# Substitutions in a minibinder against pseudouridine synthase A

The target was ribosomal small subunit pseudouridine synthase A from Vibrio parahaemolyticus serotype O3:K6, an enzyme that converts a uridine in ribosomal RNA to pseudouridine. The site consisted mostly of loops, with a hydrophobic patch bordered by acidic side chains and exposed backbone.

Target sequence: MRLDKYLCDALGATRKQATKIIKSGEVLVDGEVQKSGSFKVPEGGVVEWDGREVGAPGPRYIMLYKPADFVCSHEDGYNPTAFVLLDEPKVENLHFAGRLDVDTTGLVLITDDGQWSHRITSPKHKCKKTYRVWLADAIQPDYVEKFAQGIELRNEREATLPAHLEIVNEAENEVLLTIVEGKYHQVKRMFAALGNKVELLHRERIGDIVLDDTLEPGDYRYLTQEEVDSVWN

Starting minibinder, 78 residues: MTELERQQAAIMAKYRAKMTAVISKFRNKRDREFGERVRDYILDHFAENPPTSAEKLESKLQAFLEYLERKVRRDAAQ

Computed backbone of the complex, before any changes:
């Protein structure tokens, strides 16, 4: 990749800005000053500007703890966009790999890698998602079996695919539900079909990627390479 | 101006001041500028899309104030 393009993509700089930065002699590649925008950055090459490492431009892979009342979209409406929470360059090039409802909290994945996000969101891959659910009414003894058999939802031709329910705390009406599909409002509709109501819904896992317990609502971090690679498992 | 609109304007002004004070505690300019962008976006958003009650508006703005306070605390801990 050309050094000028590298800085444009990594810093959100214009071509003119990148050229000025490079020609000033402030940019190092593998410890050596480079003053040509046409210099080819080696794969794995370390780019520094003003004594700080400039990370390689995309692909980007981000874990966000989505708070309630944000939409997973570039277009806001009654609720603000979750993209406002990202202090990253070129946020307009990012998209969600799986969305959450406005009132749902927890793990969302954000990337500019369309093949990676497709591996997660495509129904044929049946990517597991785990939700923590707090119910309005008491957990019934037959829920585990009913979720495993599949549940008929209003306005759906097929019952839900087998889902795994784990009872976490009966006193709090708290369960973990793992599903492998993403029908509209599916978790809420599954419990509604059983005569219960979801009070709080929180996604804590997508495939092998678990919401980092050091994050608070609105916090984000980049995925580790192990997390990125895990979606292909 | 309706009573609801008057209440909401007062709440918005109160929370703009509170968020601004919290943002000023960030140690570096980049984080302060980000905080200012979030503050302005959120306040402009609710000005254009007001919640149905003053109580709901205050609850939502309080949540964003707490978000900013957490960011400042994490910054200070580094």
């Amino acid at each position: 990749m050309r050094l000028d393009k590298y800085l444009c993509d990594a810093l959100g700089a214009t071509r003119k800005q990148a050229t000025k930065i490079i020609k000033s002699g402030e940019v190092l590649v593998d410890g050596e000053v480079q003053k040509s925008g046409s210099f080819k950055v080696p794969e794995g090459g370390v780019v520094e500007w003003d004594g700080r490492e400039v990370g390689a431009p995309g692909p980007r892979y981000i874990m966000l703890y989505k708070p309630a009342d944000f939409v997973c979209s570039h277009e806001d409406g009654y609720n603000p966009t979750a993209f406002v929470l990202l202090d990253e360059p070129k946020v307009e090039n990012l998209h969600f790999a799986g969305r959450l409802d406005v009132d749902t909290t927890g793990l969302v994945l954000i990337t500019d890698d369309g093949q990676w996000s497709h591996r997660i969101t495509s129904p044929k891959h049946k990517c597991k998602k785990t939700y923590r659910v707090w119910l309005a009414d008491a957990i019934q003894p037959d829920y585990v079996e009913k979720f495993a058999q599949g549940i008929e939802l209003r306005n759906e031709r097929e019952a839900t695919l087998p889902a795994h329910l784990e009872i976490v705390n009966e006193a709090e009406n708290e369960v973990l539900l793992t599903i492998v599909e993403g029908k509209y409002h599916q978790v809420k509709r599954m419990f509604a079909a059983l005569g219960n109501k979801v009070e709080l819904l929180h996604r804590e896992r997508i495939g092998d990627i678990v919401l980092d317990d050091t994050l608070e609502p609105g916090d984000y971090r980049y995925l580790t390479q192990e997390e990125v690679d895990s979606v292909w498992n | 101006m309706t009573e609801l609109e008057r209440q909401q304007a007062a709440i918005m002004a109160k929370y703009r001041a509170k968020m601004t004070a919290v943002i000023s505690k960030f140690r570096n300019k980049r984080d302060r500028e980000f905080g200012e962008r979030v503050r302005d976006y959120i306040l402009d958003h609710f000005a254009e899309n007001p919640p149905t009650s003053a109580e709901k508006l205050e609850s939502k703005l309080q949540a964003f104030l707490e978000y900013l306070e957490r960011k400042v605390r994490r910054d200070a801990a580094q």

All structures and binding outcomes here were computed, and none was measured.

The binder engaged the target with its second and third helices. On helix 2, Arg30 and Arg37 paired with target Asp87, Phe34 lay against target Leu85 through Asp87, and Tyr41, Ile42 and His45 gathered around target Pro80. On helix 3, Tyr67 rested on target Leu85, while Lys60, Arg70 and Arg74 reached target Asp69, Glu216 and Asp219, respectively.

## F34K/Y41L

Under F34K/Y41L, predicted affinity fell far below that of the starting design. Binder Phe34 had covered target Leu85, Leu86 and Asp87. Binder Tyr41 had lain against target Pro80 and Val84 while hydrogen bonding to Asp76 and the Thr81 backbone. The mutant could not be placed reliably. Removing both rings probably took away much of the hydrophobic contact, though their separate costs were unclear.

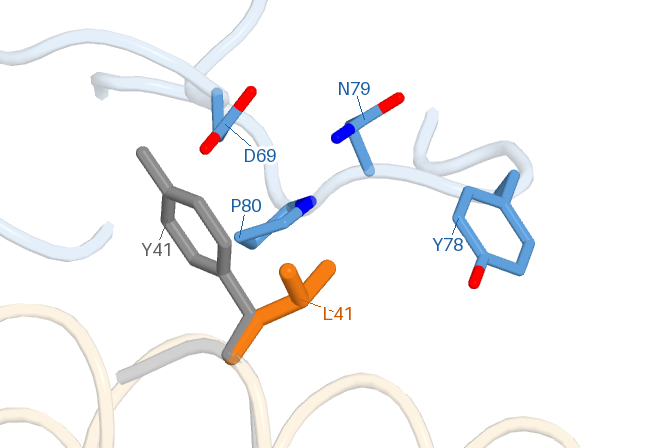
Y41L near target Asp69, Tyr78, Asn79 and Pro80, with the old binder overlaid on the new pose, the old side chain gray, the new one orange and target residues blue. In every panel, a dashed line is a polar contact in that particular model; the discussion ignores those that don't recur across predictions.

## R30H/Y41K/H45L

With the start still the baseline, R30H/Y41K/H45L greatly lowered modelled affinity. Binder His30 lost the arginine's hold on target Asp87, and the binder adopted another pose. Its Lys41 paired with target Asp69, and its Leu45 met target Pro67, Phe70 and Pro217. Leucine cannot make the side-chain hydrogen bonds that His45 had made to target Asp76 and the Gly77 and Tyr78 backbone, which may have helped release that loop.

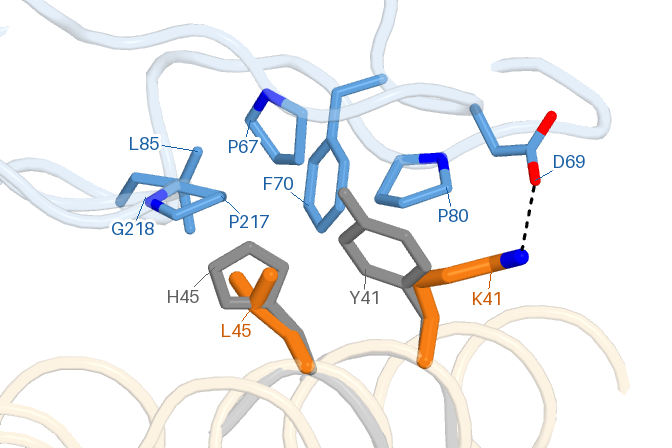
H45L and Y41K with target Pro67, Asp69, Phe70 and Pro217, the old binder overlaid on the new pose.

## H45Y/Y67W/R70N

As a result of H45Y/Y67W/R70N, much predicted affinity was lost. Binder Tyr45 still hydrogen bonded to the target loop's backbone, but neither it nor Tyr41 now bonded to the Asp76 side chain. Binder Trp67 kept target Leu85 and lost Gly218. Binder Asn70, short and neutral, gave up both the salt bridge to target Glu216 and the bond to the Pro217 backbone. Any of these losses could have contributed.

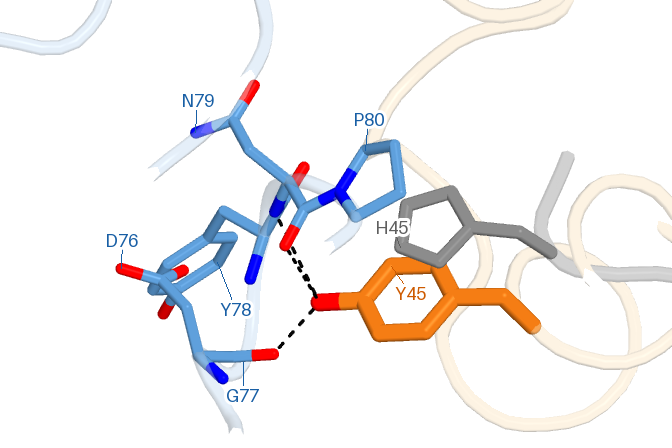
H45Y beside the target loop from Asp76 to Pro80.

## Y67Q

Against the best design so far, Y67Q was predicted to bind far more weakly. Binder Tyr67 had rested on target Leu85 and Gly218, and with glutamine there no dependable pose emerged. This substitution came alone, so the loss belonged to position 67. A flexible amide was presumably a poor replacement for a broad ring lying over a leucine and a glycine.

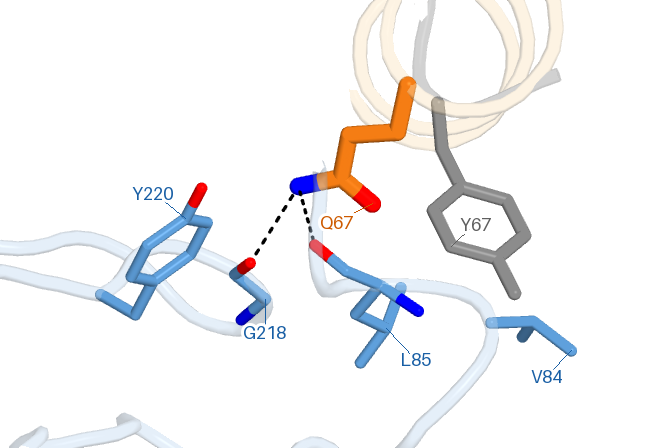
Y67Q with target Val84, Leu85, Gly218 and Tyr220, the old binder overlaid on the new pose.

## F34K/Y67L/R70H

Under F34K/Y67L/R70H, computed affinity dropped steeply. Binder Lys34 hydrogen bonded to the backbone of target Val84 and Leu86, while binder Leu67 moved to target Pro67, Phe70 and Pro217, so neither covered Leu85 any longer. Binder His70 kept a hydrogen bond to target Glu216 without the salt bridge. Elsewhere, binder Arg30 lost its salt bridge to target Asp87, and Tyr41 left target Pro80 and Thr81. The new contacts apparently did not compensate.

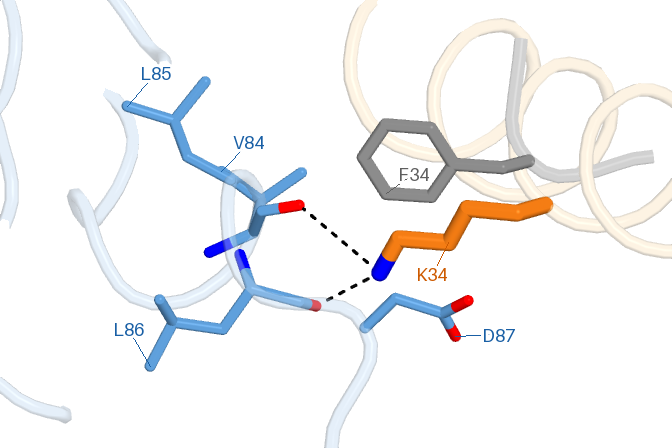
F34K beside target Val84, Leu85, Leu86 and Asp87.

## R30K/H45L/K71Y

Relative to the best design so far, R30K/H45L/K71Y sharply lowered expected affinity. Binder Arg30 had held both the side chain and backbone of target Asp87, and His45 had bonded to the target's Asp76 loop, whereas Lys71 only grazed target Asp219. The mutant's placement was too uncertain to interpret. The old contacts made positions 30 and 45 the likelier causes, but neither was isolated.

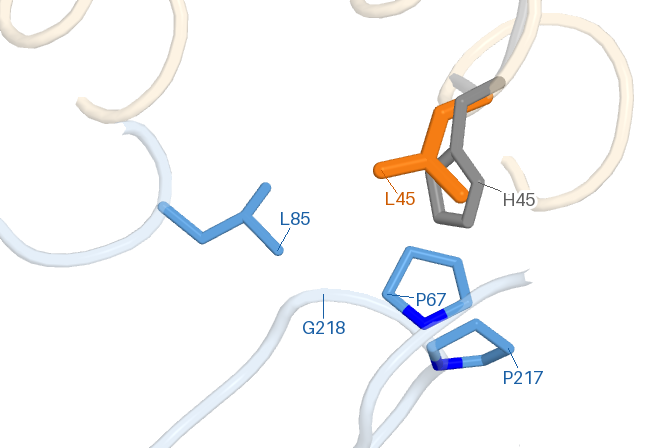
H45L with target Pro67, Leu85, Pro217 and Gly218, the old binder overlaid on the new pose.

## Y41M

Y41M cost the binder much of its predicted affinity. Methionine kept position 41 hydrophobic, but lacked the ring that had lain on target Pro80 and Val84 and a hydroxyl for bonding to Asp76 and the Thr81 backbone. No convincing complex formed in the model. Hydrophobicity alone seemed insufficient where the target offered nonpolar surface and polar partners together.

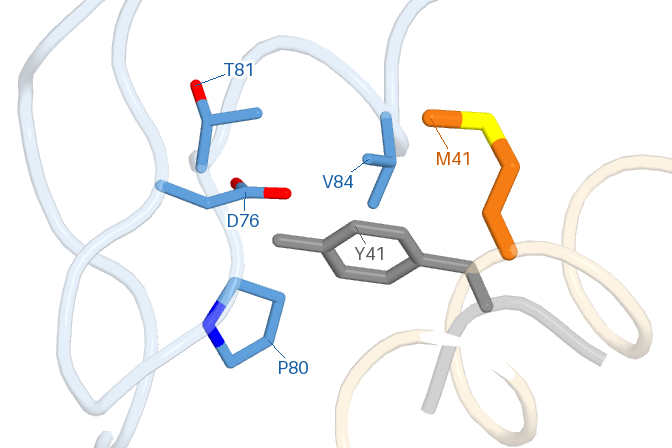
Y41M among target Asp76, Pro80, Thr81 and Val84.

## R30H/H45I/N49Y

Compared with the best design so far, R30H/H45I/N49Y was modelled as far weaker. Binder His30 again made no lasting contact. Binder positions 45 and 49, previously hydrogen bonded to the target backbone around Gly77, moved as the pose changed: Ile45 met target Pro67, Phe70 and Pro217, and Tyr49 met target Glu216 and Pro217. Leu45 had found the same patch earlier, suggesting that aliphatic residues here held the original loop poorly.

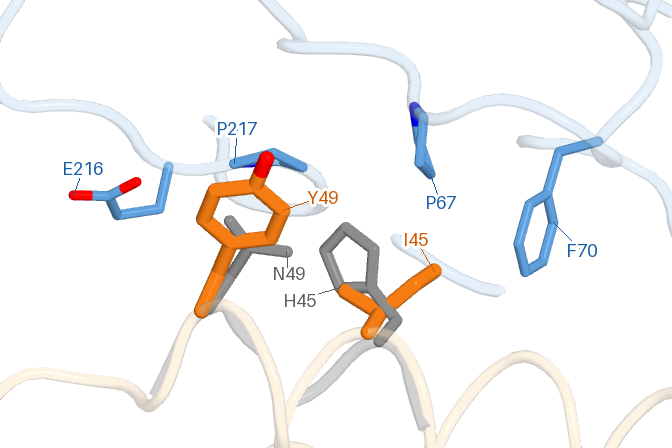
H45I and N49Y with target Pro67, Phe70, Glu216 and Pro217, the old binder overlaid on the new pose.

## K60N

Under K60N, predicted affinity moved downward, though less than in the preceding mutants. Binder Lys60 had formed a salt bridge with target Asp69, and asparagine, with neither the charge nor the reach, found no stable partner. Binder Asn49 also slipped off target Tyr78, and Arg74 off the target Thr214 backbone, but the missing charge pair was the simplest explanation.

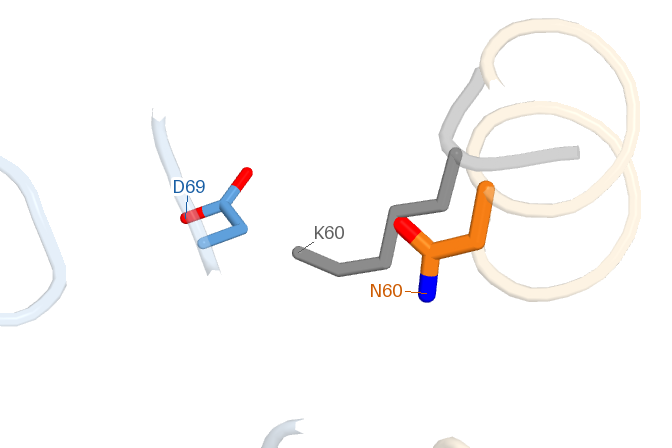
K60N and target Asp69.

## N49Q/R74N

With the start still the best design so far, N49Q/R74N greatly reduced computed affinity. Binder Gln49 touched target Gly77 but lost the backbone hydrogen bond and the contact with Tyr78. Binder Asn74 only brushed target Glu216 and Asp219, where arginine had paired with Asp219 and bonded to the Thr214 backbone. A new salt bridge from binder Arg73 to target Glu216 evidently could not offset these losses.

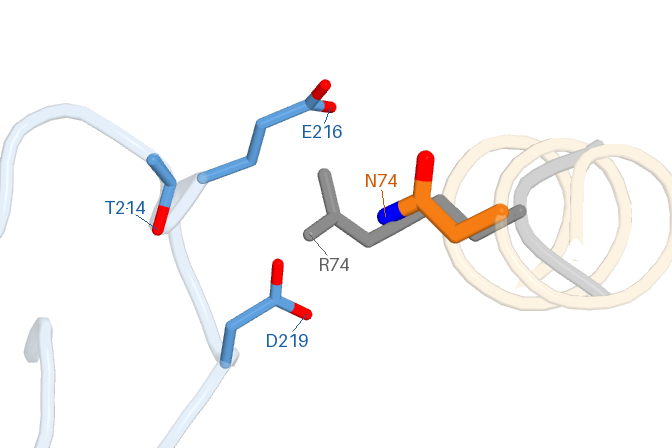
R74N near target Thr214, Glu216 and Asp219.

## F34K/H45R

As a result of F34K/H45R, a great deal of expected affinity was lost. The mutant had no trustworthy pose once binder Phe34 was taken from target Leu85 and Leu86, and His45 from the target's Asp76 loop. Positive charge might seem attractive beside aspartates, but here it probably could not replace the fit of the rings.

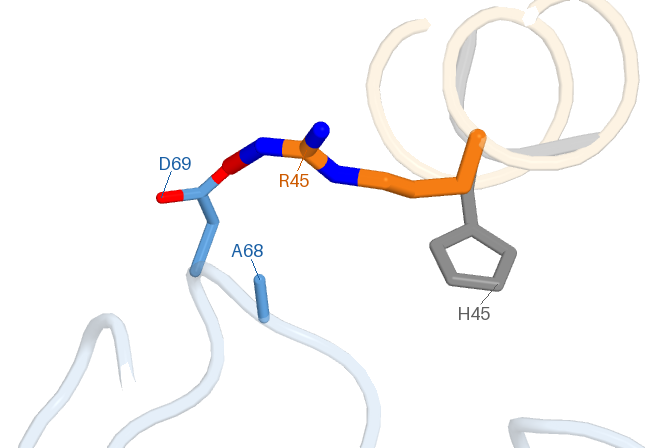
H45R with target Ala68 and Asp69, the old binder overlaid on the new pose.

## R30H/F34Q

Set against the best design so far, R30H/F34Q was far weaker in the prediction. Both original binder residues had converged on target Asp87, Arg30 through charge and hydrogen bonding, Phe34 through packing that extended to Leu85. The mutant's binding mode was unresolved. As with lysine, a polar residue at position 34 accompanied a large loss, although neither was tested alone.

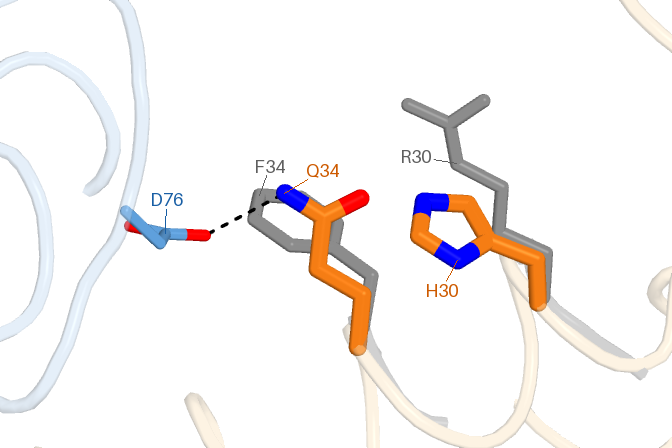
F34Q and R30H with target Asp76, the old binder overlaid on the new pose.

## D31N/S59R

Under D31N/S59R, predicted affinity moved upward. Binder Asp31 had sat close to the like charge of target Asp87. Asparagine removed that charge at nearly the same size and hydrogen bonded to target Arg52. Binder Val38 and Ile42 also gained packing against target Val84 and Phe70, respectively.

Neither serine nor arginine at binder position 59 made a persistent contact. Relief of repulsion was therefore a plausible explanation, although Arg59 may have added longer-range attraction to the acidic site. Both substitutions were carried forward.

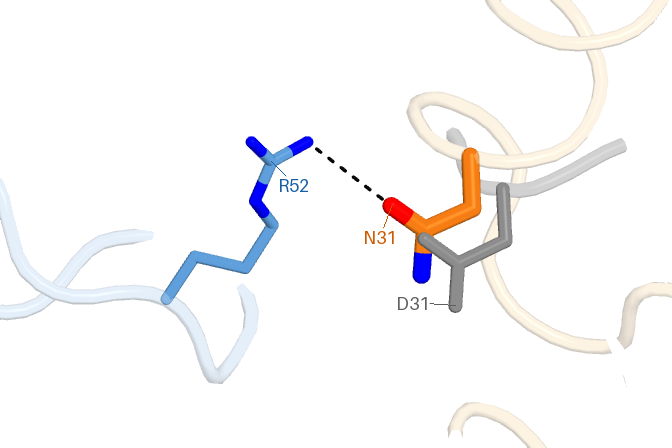
D31N and target Arg52.

## R74K

With the D31N/S59R design as the baseline, R74K left modelled affinity about the same. Like the arginine in that design, binder Lys74 formed salt bridges with target Glu216 and Asp219, suggesting that either long, positive side chain could serve. Elsewhere some contacts came and others went, and the substitution was not kept at this step.

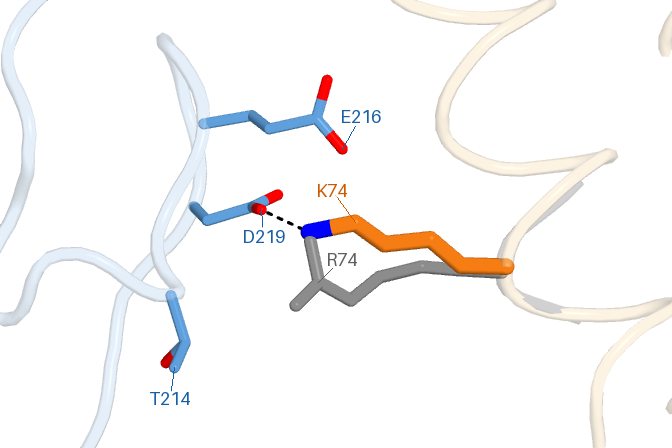
R74K near target Thr214, Glu216 and Asp219.

## F46Y

As a result of F46Y, the binder gained predicted affinity over the best design so far. Binder Phe46 had only skimmed target Pro80, whereas Tyr46 settled against it. Aromatic rings pack well against proline, so the closer contact may explain the gain. No hydrogen bond to the target accounted for the added hydroxyl's role. F46Y was carried forward with D31N/S59R.

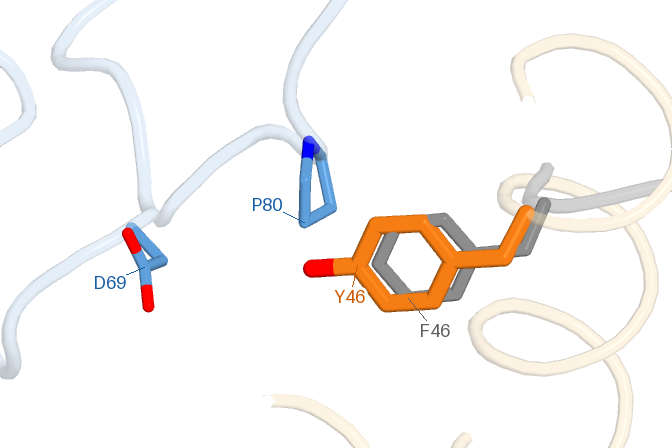
F46Y with target Asp69 and Pro80.

## M12L/F64V/R74K

Compared with the best design so far, M12L/F64V/R74K was predicted to be slightly stronger. Binder position 12, on helix 1, had no regular target contact with either residue, and position 64 only grazed target Phe70 before and after. Binder Lys74 gave up arginine's bond to the target Thr214 backbone but paired with Glu216 as well as Asp219.

Binder Arg59 now reached target Asp69, and Phe34 gained contact with target Val84 as binder Val38 lost it. The small gain could not be assigned to one substitution, particularly as R74K alone had been neutral earlier. All three were kept.

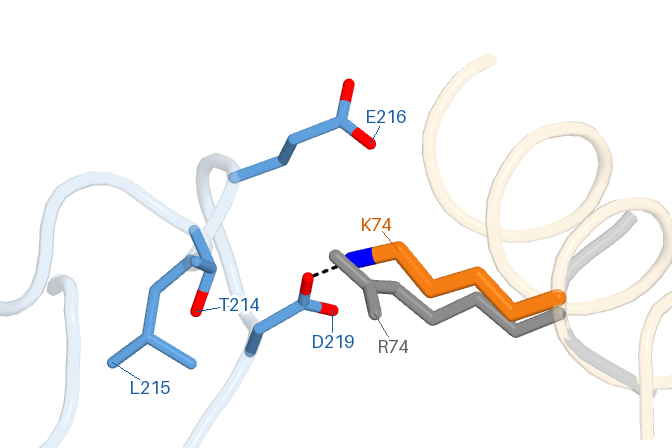
R74K beside target Thr214, Leu215, Glu216 and Asp219.

## The design carrying M12L/D31N/F46Y/S59R/F64V/R74K

This last mutant was the best overall. It was predicted to bind far better than the start, and its interface was modelled with confidence.

Final sequence: MTELERQQAAILAKYRAKMTAVISKFRNKRNREFGERVRDYILDHYAENPPTSAEKLERKLQAVLEYLERKVRKDAAQ

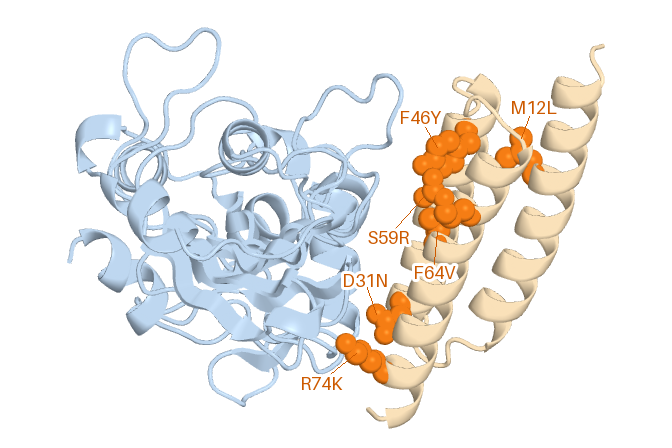
The whole final complex, with the target pale blue, the binder pale orange and side chains that differ from the start as orange spheres.

## What this target wants from a binder

The predictions favored an aromatic centre over target Pro80, Val84 and Leu85. The clearest evidence was for binder Tyr41, which combined packing with hydrogen bonds, and Tyr67, since a single substitution at either caused a large loss. Tyrosine was also preferred to phenylalanine at position 46. Binder Phe34 over target Leu85 and His45 on the target's Asp76 loop appeared important too, though they were only changed alongside other residues.

Around that centre, the predictions favored long, positive binder side chains facing target carboxylates: Arg30 and Arg37 at Asp87, Lys60 and perhaps Arg59 at Asp69, Arg70 at Glu216, and arginine or lysine at position 74 near Asp219. The better designs also had a neutral residue at binder position 31. The predictions argued against placing an acid beside target Asp87, shortening the basic residues to neutral ones, or trading the central rings for aliphatic or flexible polar side chains, even positively charged ones.